Variants of a minibinder against a plant aminotransferase domain

The starting design was a 63-residue minibinder that laid its strands and C-terminal tail against an aminotransferase class I/class II large domain-containing protein from flowering plants (Mesangiospermae). All structures and binding outcomes here are predictions, with no experimental measurements behind them.

Target sequence: MDETIKFYKENTDIIVDTFKSLGFDVYGGRNAPYVWVHFPGRSSWDVFAEILEKAHVVTTPGSGFGPAGEGFVRVSAFGHRANIKEAAKRIKQLYR

Starting binder sequence: MKLDEMFERVKELIEENGTDVEPVKPIANPDGSNIYLVFLDKTLNKYFVLSSKGDVFEAIVLI

Folding the sequences together gives this model.
């Protein structure tokens, strides 16, 4: 798994830095190329829908992994760097 | 609209635009009041989403 993290490190850093710069608490991205973002007091599905409908980025609602995931969304760093950068731009515009 | 109607709508979009489209997955909230159908336009190599409200837009898929 270290090799996967190294390969996608730039993508992971972009996602982490984006959400941290907007004031969110972020977790993960160390052992797998998945970043967890906490949206306090909000439903995972509501956040998923907001990001999809307003920023046109599909994420994974954390509630799908059980009650401990409620209030989180998971963002995958798998993918082309250009797509990760564009998603980050859209997310910055949504939450600026 | 319901999911079966959404699949028909994607079929119409394919016919109108002559594009090579592959359905990827439906996503629905727990009570089913909001449904999204993700599909891949293989010609553009881009993902699109049709919402149950009838909106269509390009999306980046980070799942």
């Amino acid at each position: 798994m270290d090799e996967t993290i190294k390969f996608y490190k730039e993508n992971t850093d972009i996602i982490v830095d984006t959400f941290k710069s907007l004031g969110f608490d972020v977790y993960g991205g160390r052992n797998a190329p998945y970043v967890w973002v906490h949206f306090p007091g909000r439903s995972s599905w509501d956040v998923f829908a907001e990001i999809l409908e307003k920023a046109h980025v599909v994420t994974t609602p954390g509630s799908g992994f059980g009650p401990a995931g409620e209030g989180f969304v998971r963002v995958s760093a798998f993918g082309h760097r250009a797509n990760i950068k564009e998603a980050a731009k859209r997310i910055k515009q949504l939450y600026r | 609209m319901k999911l079966d109607e959404m699949f028909e709508r994607v079929k119409e979009l394919i016919e109108e635009n002559g594009t090579d489209v592959e359905p990827v997955k439906p996503i629905a909230n727990p009570d089913g009041s909001n449904i999204y159908l993700v599909f891949l336009d293989k010609t553009l190599n881009k993902y699109f989403v049709l919402s149950s409200k009838g909106d269509v837009f390009e999306a980046i898929v980070l799942i």

The binder's sheet faced a target helix. Binder Ile27 lay against target Trp45 and Phe48, with binder Asn29 and Pro30 also on that tryptophan. Binder Tyr36 covered target Phe48, Leu52 and Glu53 and hydrogen-bonded to the glutamate, while binder Val49, Phe57 and Ala59 gathered around target Leu52 and His56. The tail, Ile60 to Ile63, ran alongside the target, making backbone hydrogen bonds to its His56, Val58, Arg74 and Ser76. Each trial mutated the best binder so far, called the parent.

Trial 1. In predicted binding, p.Ile27Phe made the binder far superior to the parent. On the first strand, the phenylalanine kept the isoleucine's contacts with target Trp45 and Phe48 and also reached target Val58 and Pro61, so the larger ring probably filled this hydrophobic patch more completely. Binder Asn34, Tyr36 and Val38 gained contacts with target Trp45, Ala49 and Val58, respectively, while binder Pro30 left the tryptophan and binder Glu58 lost a salt bridge to target Arg90. The mutation was carried forward.

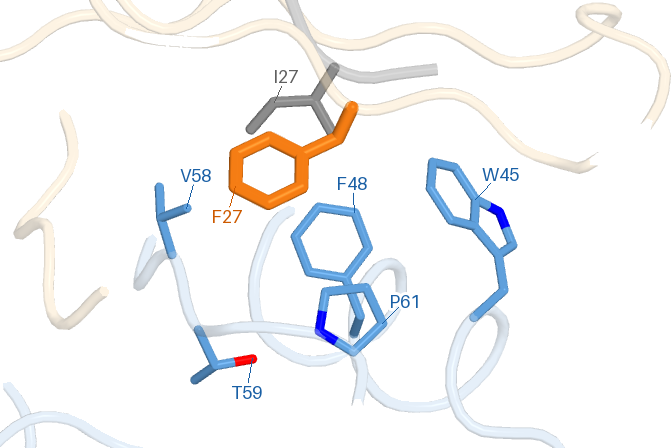
Binder p.Ile27Phe, with the old side chain in gray, the new one in orange, and target Trp45, Phe48, Val58, Thr59 and Pro61 in blue. Only one of the repeated predictions is pictured each time, with dashes for its possible hydrogen bonds; a bond that most other predictions lack is treated as absent in the text.

Trial 2. Relative to the parent, p.Phe39Tyr did not appreciably alter the modelled association. Neither ring made lasting contact with the target from this second-strand position, leaving the added hydroxyl no evident partner there. The parent was kept.

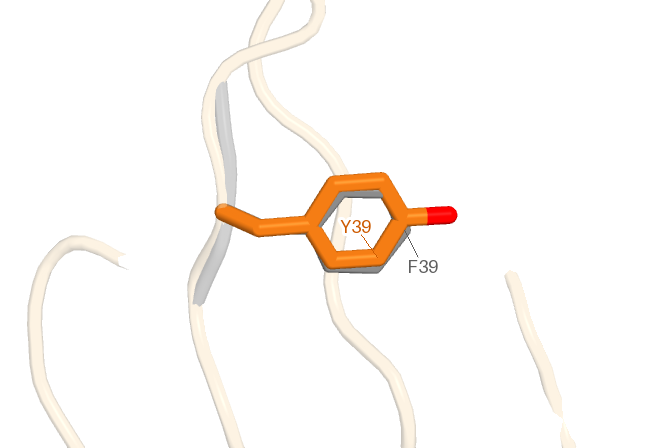
Binder p.Phe39Tyr, with no target residue near enough to draw.

Trial 3. For p.Pro30Lys, the prediction was essentially no change in affinity. This loop proline had already come away from target Trp45, and the longer, charged lysine found no stable contact either. Pro30 stayed.

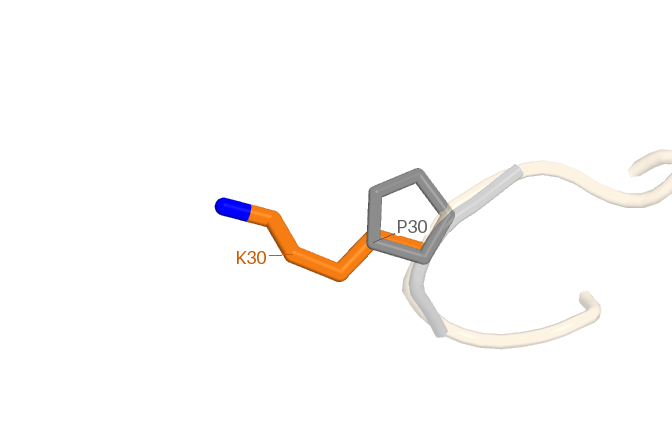
Binder p.Pro30Lys, with no target residue in drawing range.

Trial 4. Placed in the parent, p.Phe7Tyr shifted computed binding favorably. The position lay in the binder's first helix, and neither residue engaged the target consistently, so the contacts do not explain the gain. An effect on the binder's own fold is possible. Tyr7 joined Phe27 in the parent.

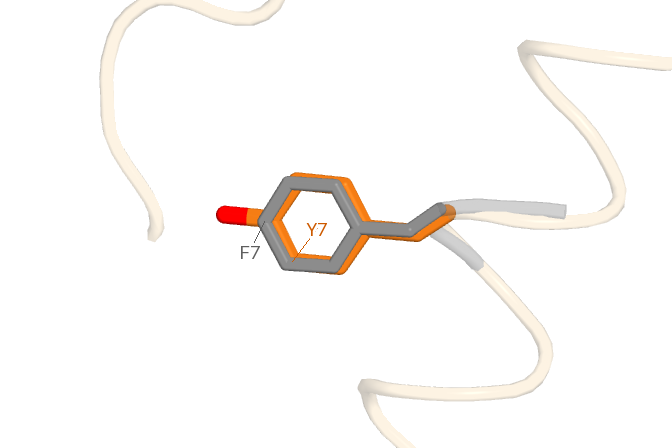
Binder p.Phe7Tyr, with the target too distant to appear.

Trial 5. The p.Ser51Ala variant seemed, in the model, to bind far less strongly than the parent. The third-strand serine had only grazed target Glu53, yet the alanine variant could not be placed reliably on the target. The hydroxyl may have supported the local structure, but without a trustworthy complex that remains a guess. Serine was retained.

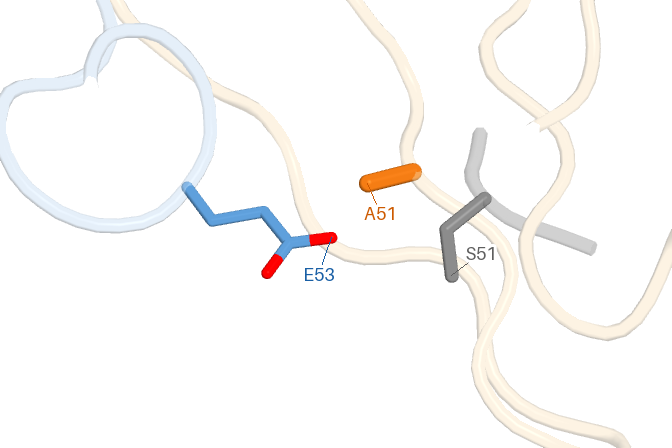
Binder p.Ser51Ala beside target Glu53.

Trial 6. In expected binding, p.Leu40Tyr left the binder on par with the parent. Neither side chain settled against the target from this second-strand site. A hydrogen bond appeared between the backbone of binder Ile63 and target Arg74, without evident benefit, and the mutation was not kept.

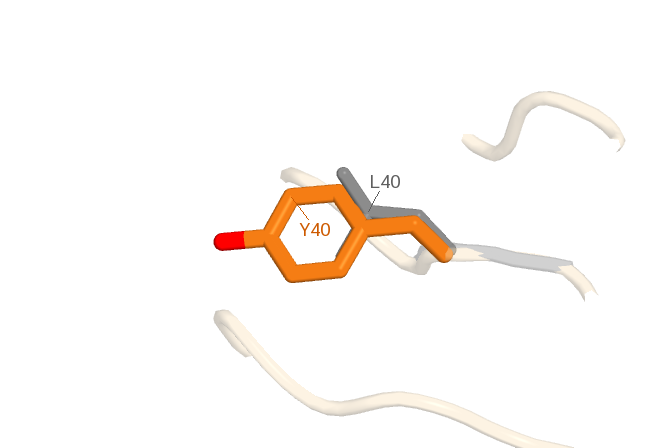
Binder p.Leu40Tyr, with no target residue close enough to show.

Trial 7. Tried again in the parent that now carried Tyr7, p.Phe39Tyr made little difference to the predicted association. As before, neither residue held a contact with the target, and Phe39 remained.

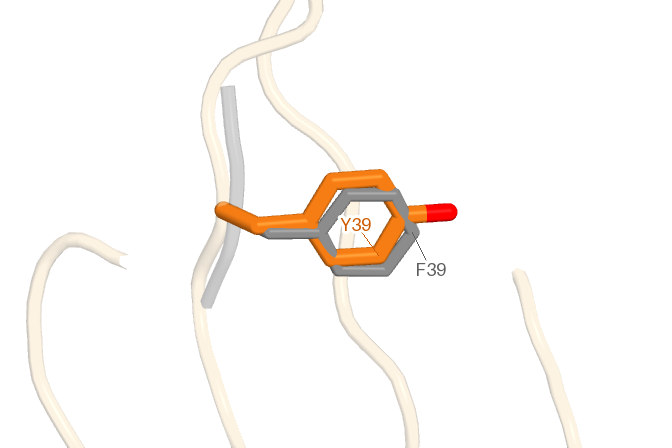
Binder p.Phe39Tyr, again without a target residue in range.

Trial 8. The computed outcome for p.Asn34Val was about the same affinity as the parent's. Both residues rested on target Trp45 from a binder loop, suggesting that this contact accepted a small side chain whether polar or hydrophobic. The parent stood.

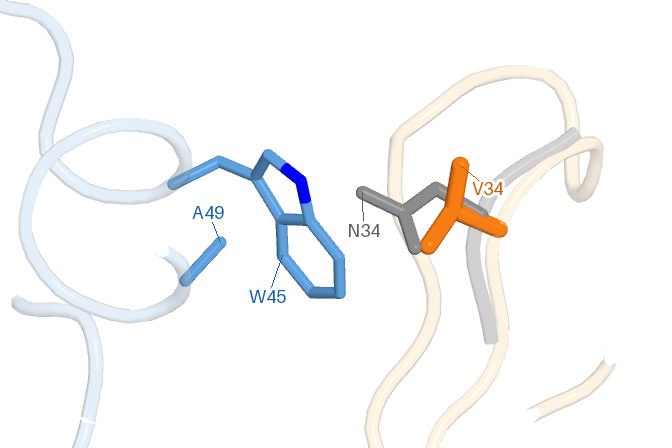
Binder p.Asn34Val with target Trp45 and Ala49.

Trial 9. Introducing p.Val38Phe shifted predicted binding sharply for the worse. The second-strand valine had touched target Val58, and phenylalanine added target Leu52. However, binder Phe27 lost target Val58, and binder Asn34 and Tyr36 lost target Trp45, although binder Pro30 regained it. The ring probably crowded neighbours that were already well seated. Valine was kept.

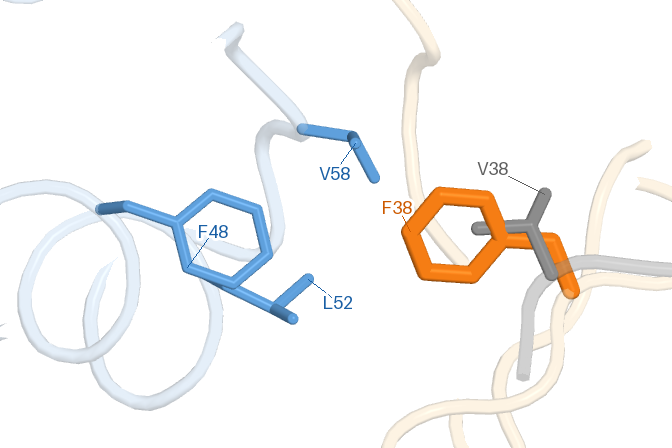
Binder p.Val38Phe with target Phe48, Leu52 and Val58.

Trial 10. The p.Tyr36Lys variant was predicted to bind much less strongly than the parent. From the second strand, tyrosine had spanned target Trp45, Phe48, Ala49, Leu52 and Glu53. Lysine kept only the last two, replacing the hydrogen bond to the glutamate with a salt bridge. Binder Phe27 also lost target Trp45 and Pro61, and binder Asn29 left the tryptophan. A charge pair apparently could not replace broad aromatic packing, and the mutation was dropped.

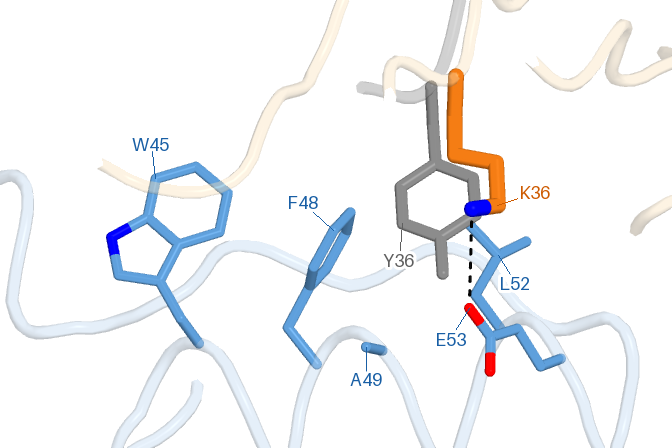
Binder p.Tyr36Lys with target Trp45, Phe48, Ala49, Leu52 and Glu53.

Trial 11. In modelled binding, p.Leu62Phe made the binder inferior to the parent. This tail leucine sat against target Val57, Val75 and Ser76, its backbone paired with target Val58 and Ser76. Phenylalanine preserved all of that and reached target Ile84 and Ala87 too, so lost contacts cannot account for the result. The rigid ring may have fitted the site less comfortably. Leucine stayed.

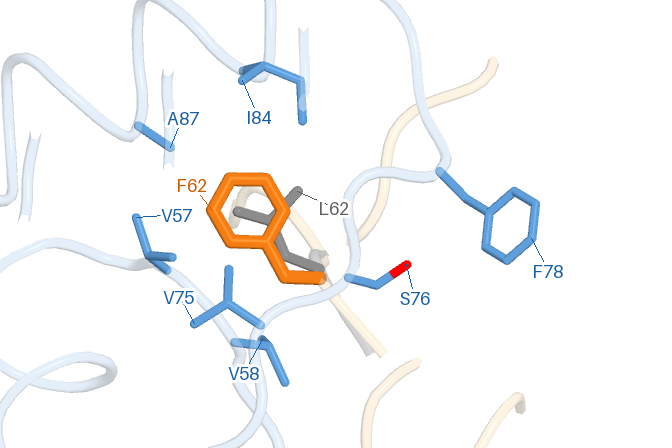
Binder p.Leu62Phe among target Val57, Val58, Val75, Ser76, Phe78, Ile84 and Ala87.

Trial 12. Compared with the parent, p.Tyr36Met weakened the computed association. Methionine still lay against target Trp45, Phe48, Leu52 and Glu53, but gave up target Ala49 and the hydrogen bond. The penalty was milder than with lysine, consistent with hydrophobic coverage supplying part of what tyrosine offered, and its ring and hydroxyl the rest. Tyr36 was retained.

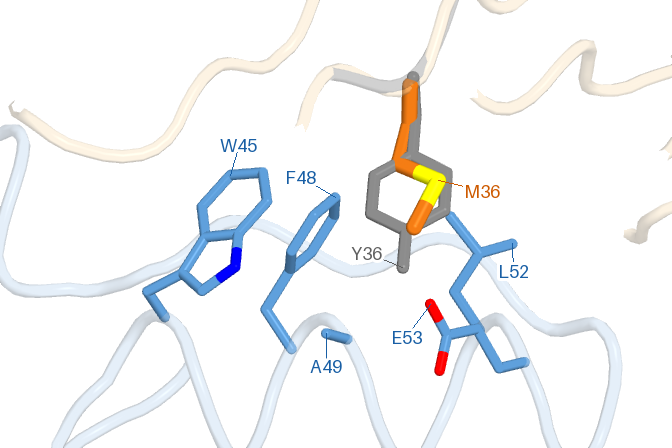
Binder p.Tyr36Met against target Trp45, Phe48, Ala49, Leu52 and Glu53.

Trial 13. For p.Leu62Glu, the prediction was a loss of affinity. Glutamate touched target Ser76 and Ile84 but lost target Val57 and Val75, along with the backbone pairing to target Val58. Binder Val38 and Ile63 also came away from target Val58 and Thr59, respectively. The carboxylate probably avoided the leucine's hydrophobic seat and loosened the tail. The parent was unchanged.

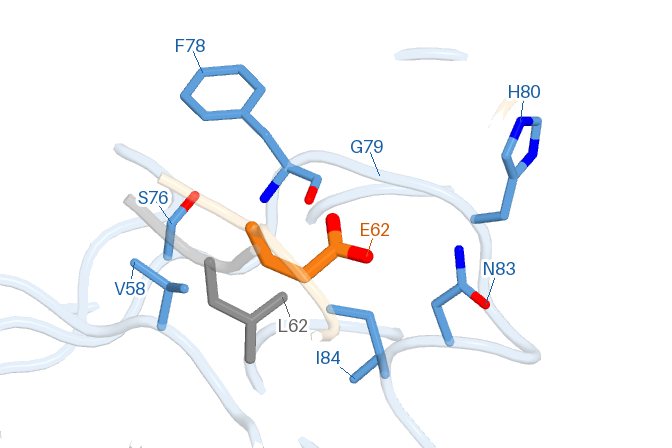
Binder p.Leu62Glu with target Val58, Ser76, Phe78, Gly79, His80, Asn83 and Ile84.

Trial 14. Put into the parent, p.Glu58Arg left predicted binding about where it was. Either residue merely brushed target His56 from the fourth strand. The glutamate's salt bridge to target Arg90 had gone in trial 1, which may be why reversing the charge mattered so little. The mutation was not carried forward.

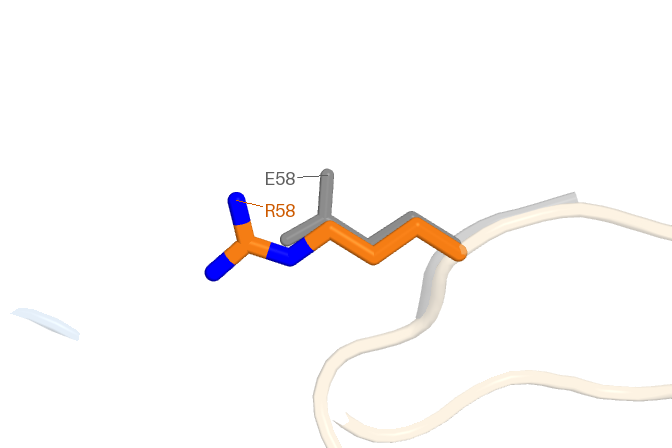
Binder p.Glu58Arg, with no target residue near enough to include.

Trial 15. The p.Asn29Trp variant appeared, by computation, to bind less strongly than the parent. The loop asparagine had touched only target Trp45, whereas tryptophan spread onto target Phe48 and Ala49 as well. Meanwhile binder Tyr36 lost target Trp45 and Ala49, and binder Asn34 lost target Trp45. The bulky indole may have competed for surface that the tyrosine used better. Asparagine was kept.

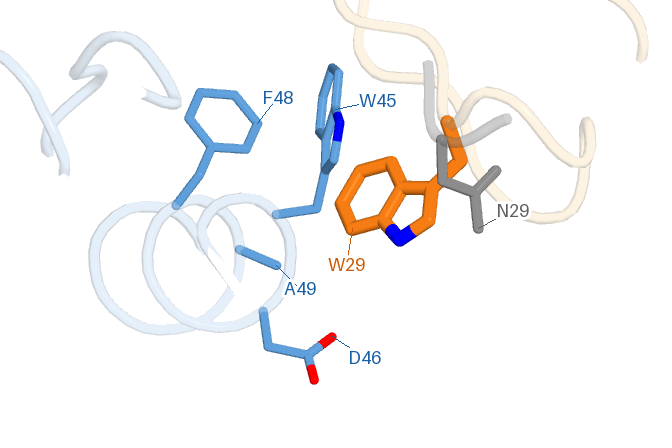
Binder p.Asn29Trp with target Trp45, Asp46, Phe48 and Ala49.

Trial 16. For binding the target, p.Ile14Gly was predicted to make the binder superior to the parent. Neither residue at this first-helix position made sustained contact with the target, and glycine usually destabilizes helices, so neither the interface nor simple chemistry explains the gain. This variant became the parent.

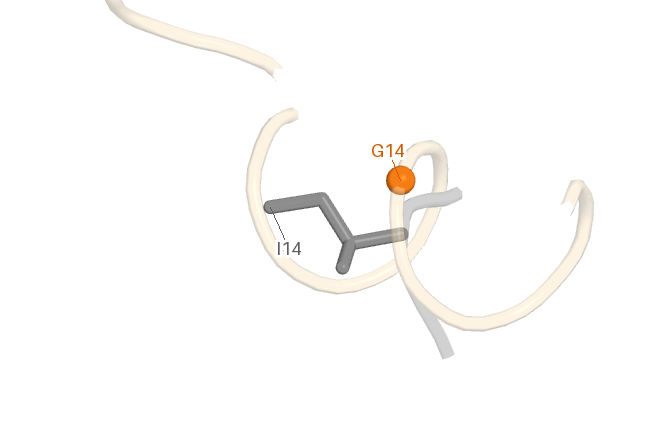
Binder p.Ile14Gly, with the target out of drawing range.

Trial 17. Against the new parent, p.Asn29Ile left the modelled association essentially unaltered. Isoleucine kept target Trp45 and added target Phe48, while binder Pro30 gained contact with the tryptophan and binder Asn34 and Tyr36 lost it. Those losses also occurred in trial 15, so the penalty there more likely reflected the indole's bulk or its displacement of binder Tyr36 from target Ala49. The mutation was not adopted.

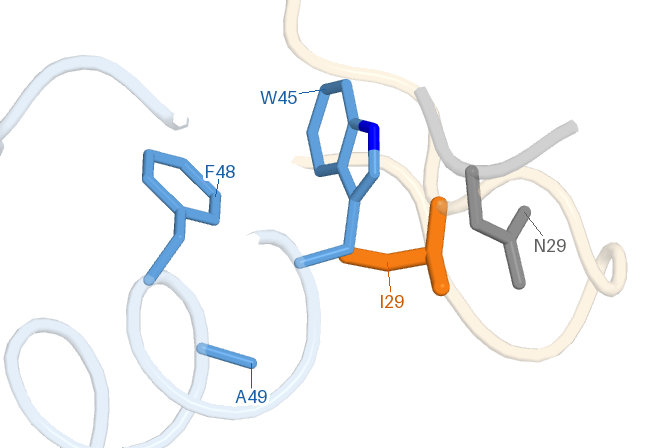
Binder p.Asn29Ile with target Trp45, Phe48 and Ala49.

The best design overall came from trial 16. It carried p.Phe7Tyr/p.Ile14Gly/p.Ile27Phe and was predicted to bind far better than the start, with a confidently modelled interface.

Final binder sequence: MKLDEMYERVKELGEENGTDVEPVKPFANPDGSNIYLVFLDKTLNKYFVLSSKGDVFEAIVLI

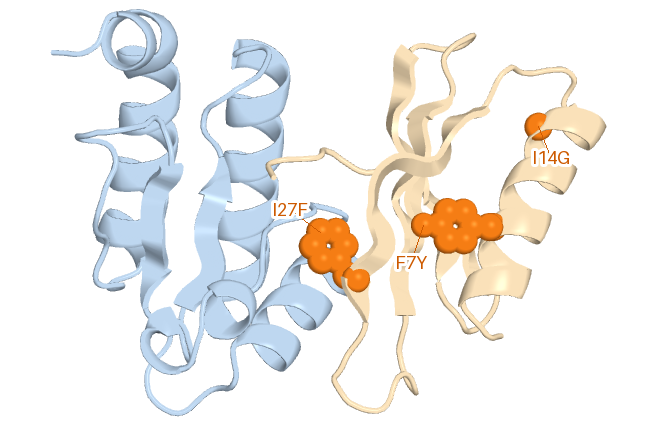
The whole final complex, with the target in pale blue, the binder in pale orange, and side chains that differ from the start as orange spheres.

For this target, the predictions favor aromatic coverage of the surface around its Trp45, Phe48 and Leu52: phenylalanine at binder position 27, reaching to target Val58 and Pro61, and tyrosine at binder position 36, hydrogen-bonded to target Glu53. They favor modest side chains beside these rings, namely valine at 38, asparagine or isoleucine at 29, and asparagine or valine at 34. The other half of the modelled interface is the binder's tail, paired through the backbone at Ile60 and Leu62, with leucine preferred in the hydrophobic site at 62. Binder Ser51, Tyr7 and Gly14 are also favored, for reasons the contacts leave open, while the substitutions tried at binder positions 30, 39, 40 and 58 made little difference. The predictions argue against charge in place of hydrophobic packing at binder positions 36 and 62, and against large rings at 29, 38 and 62, even where those rings touch more of the target.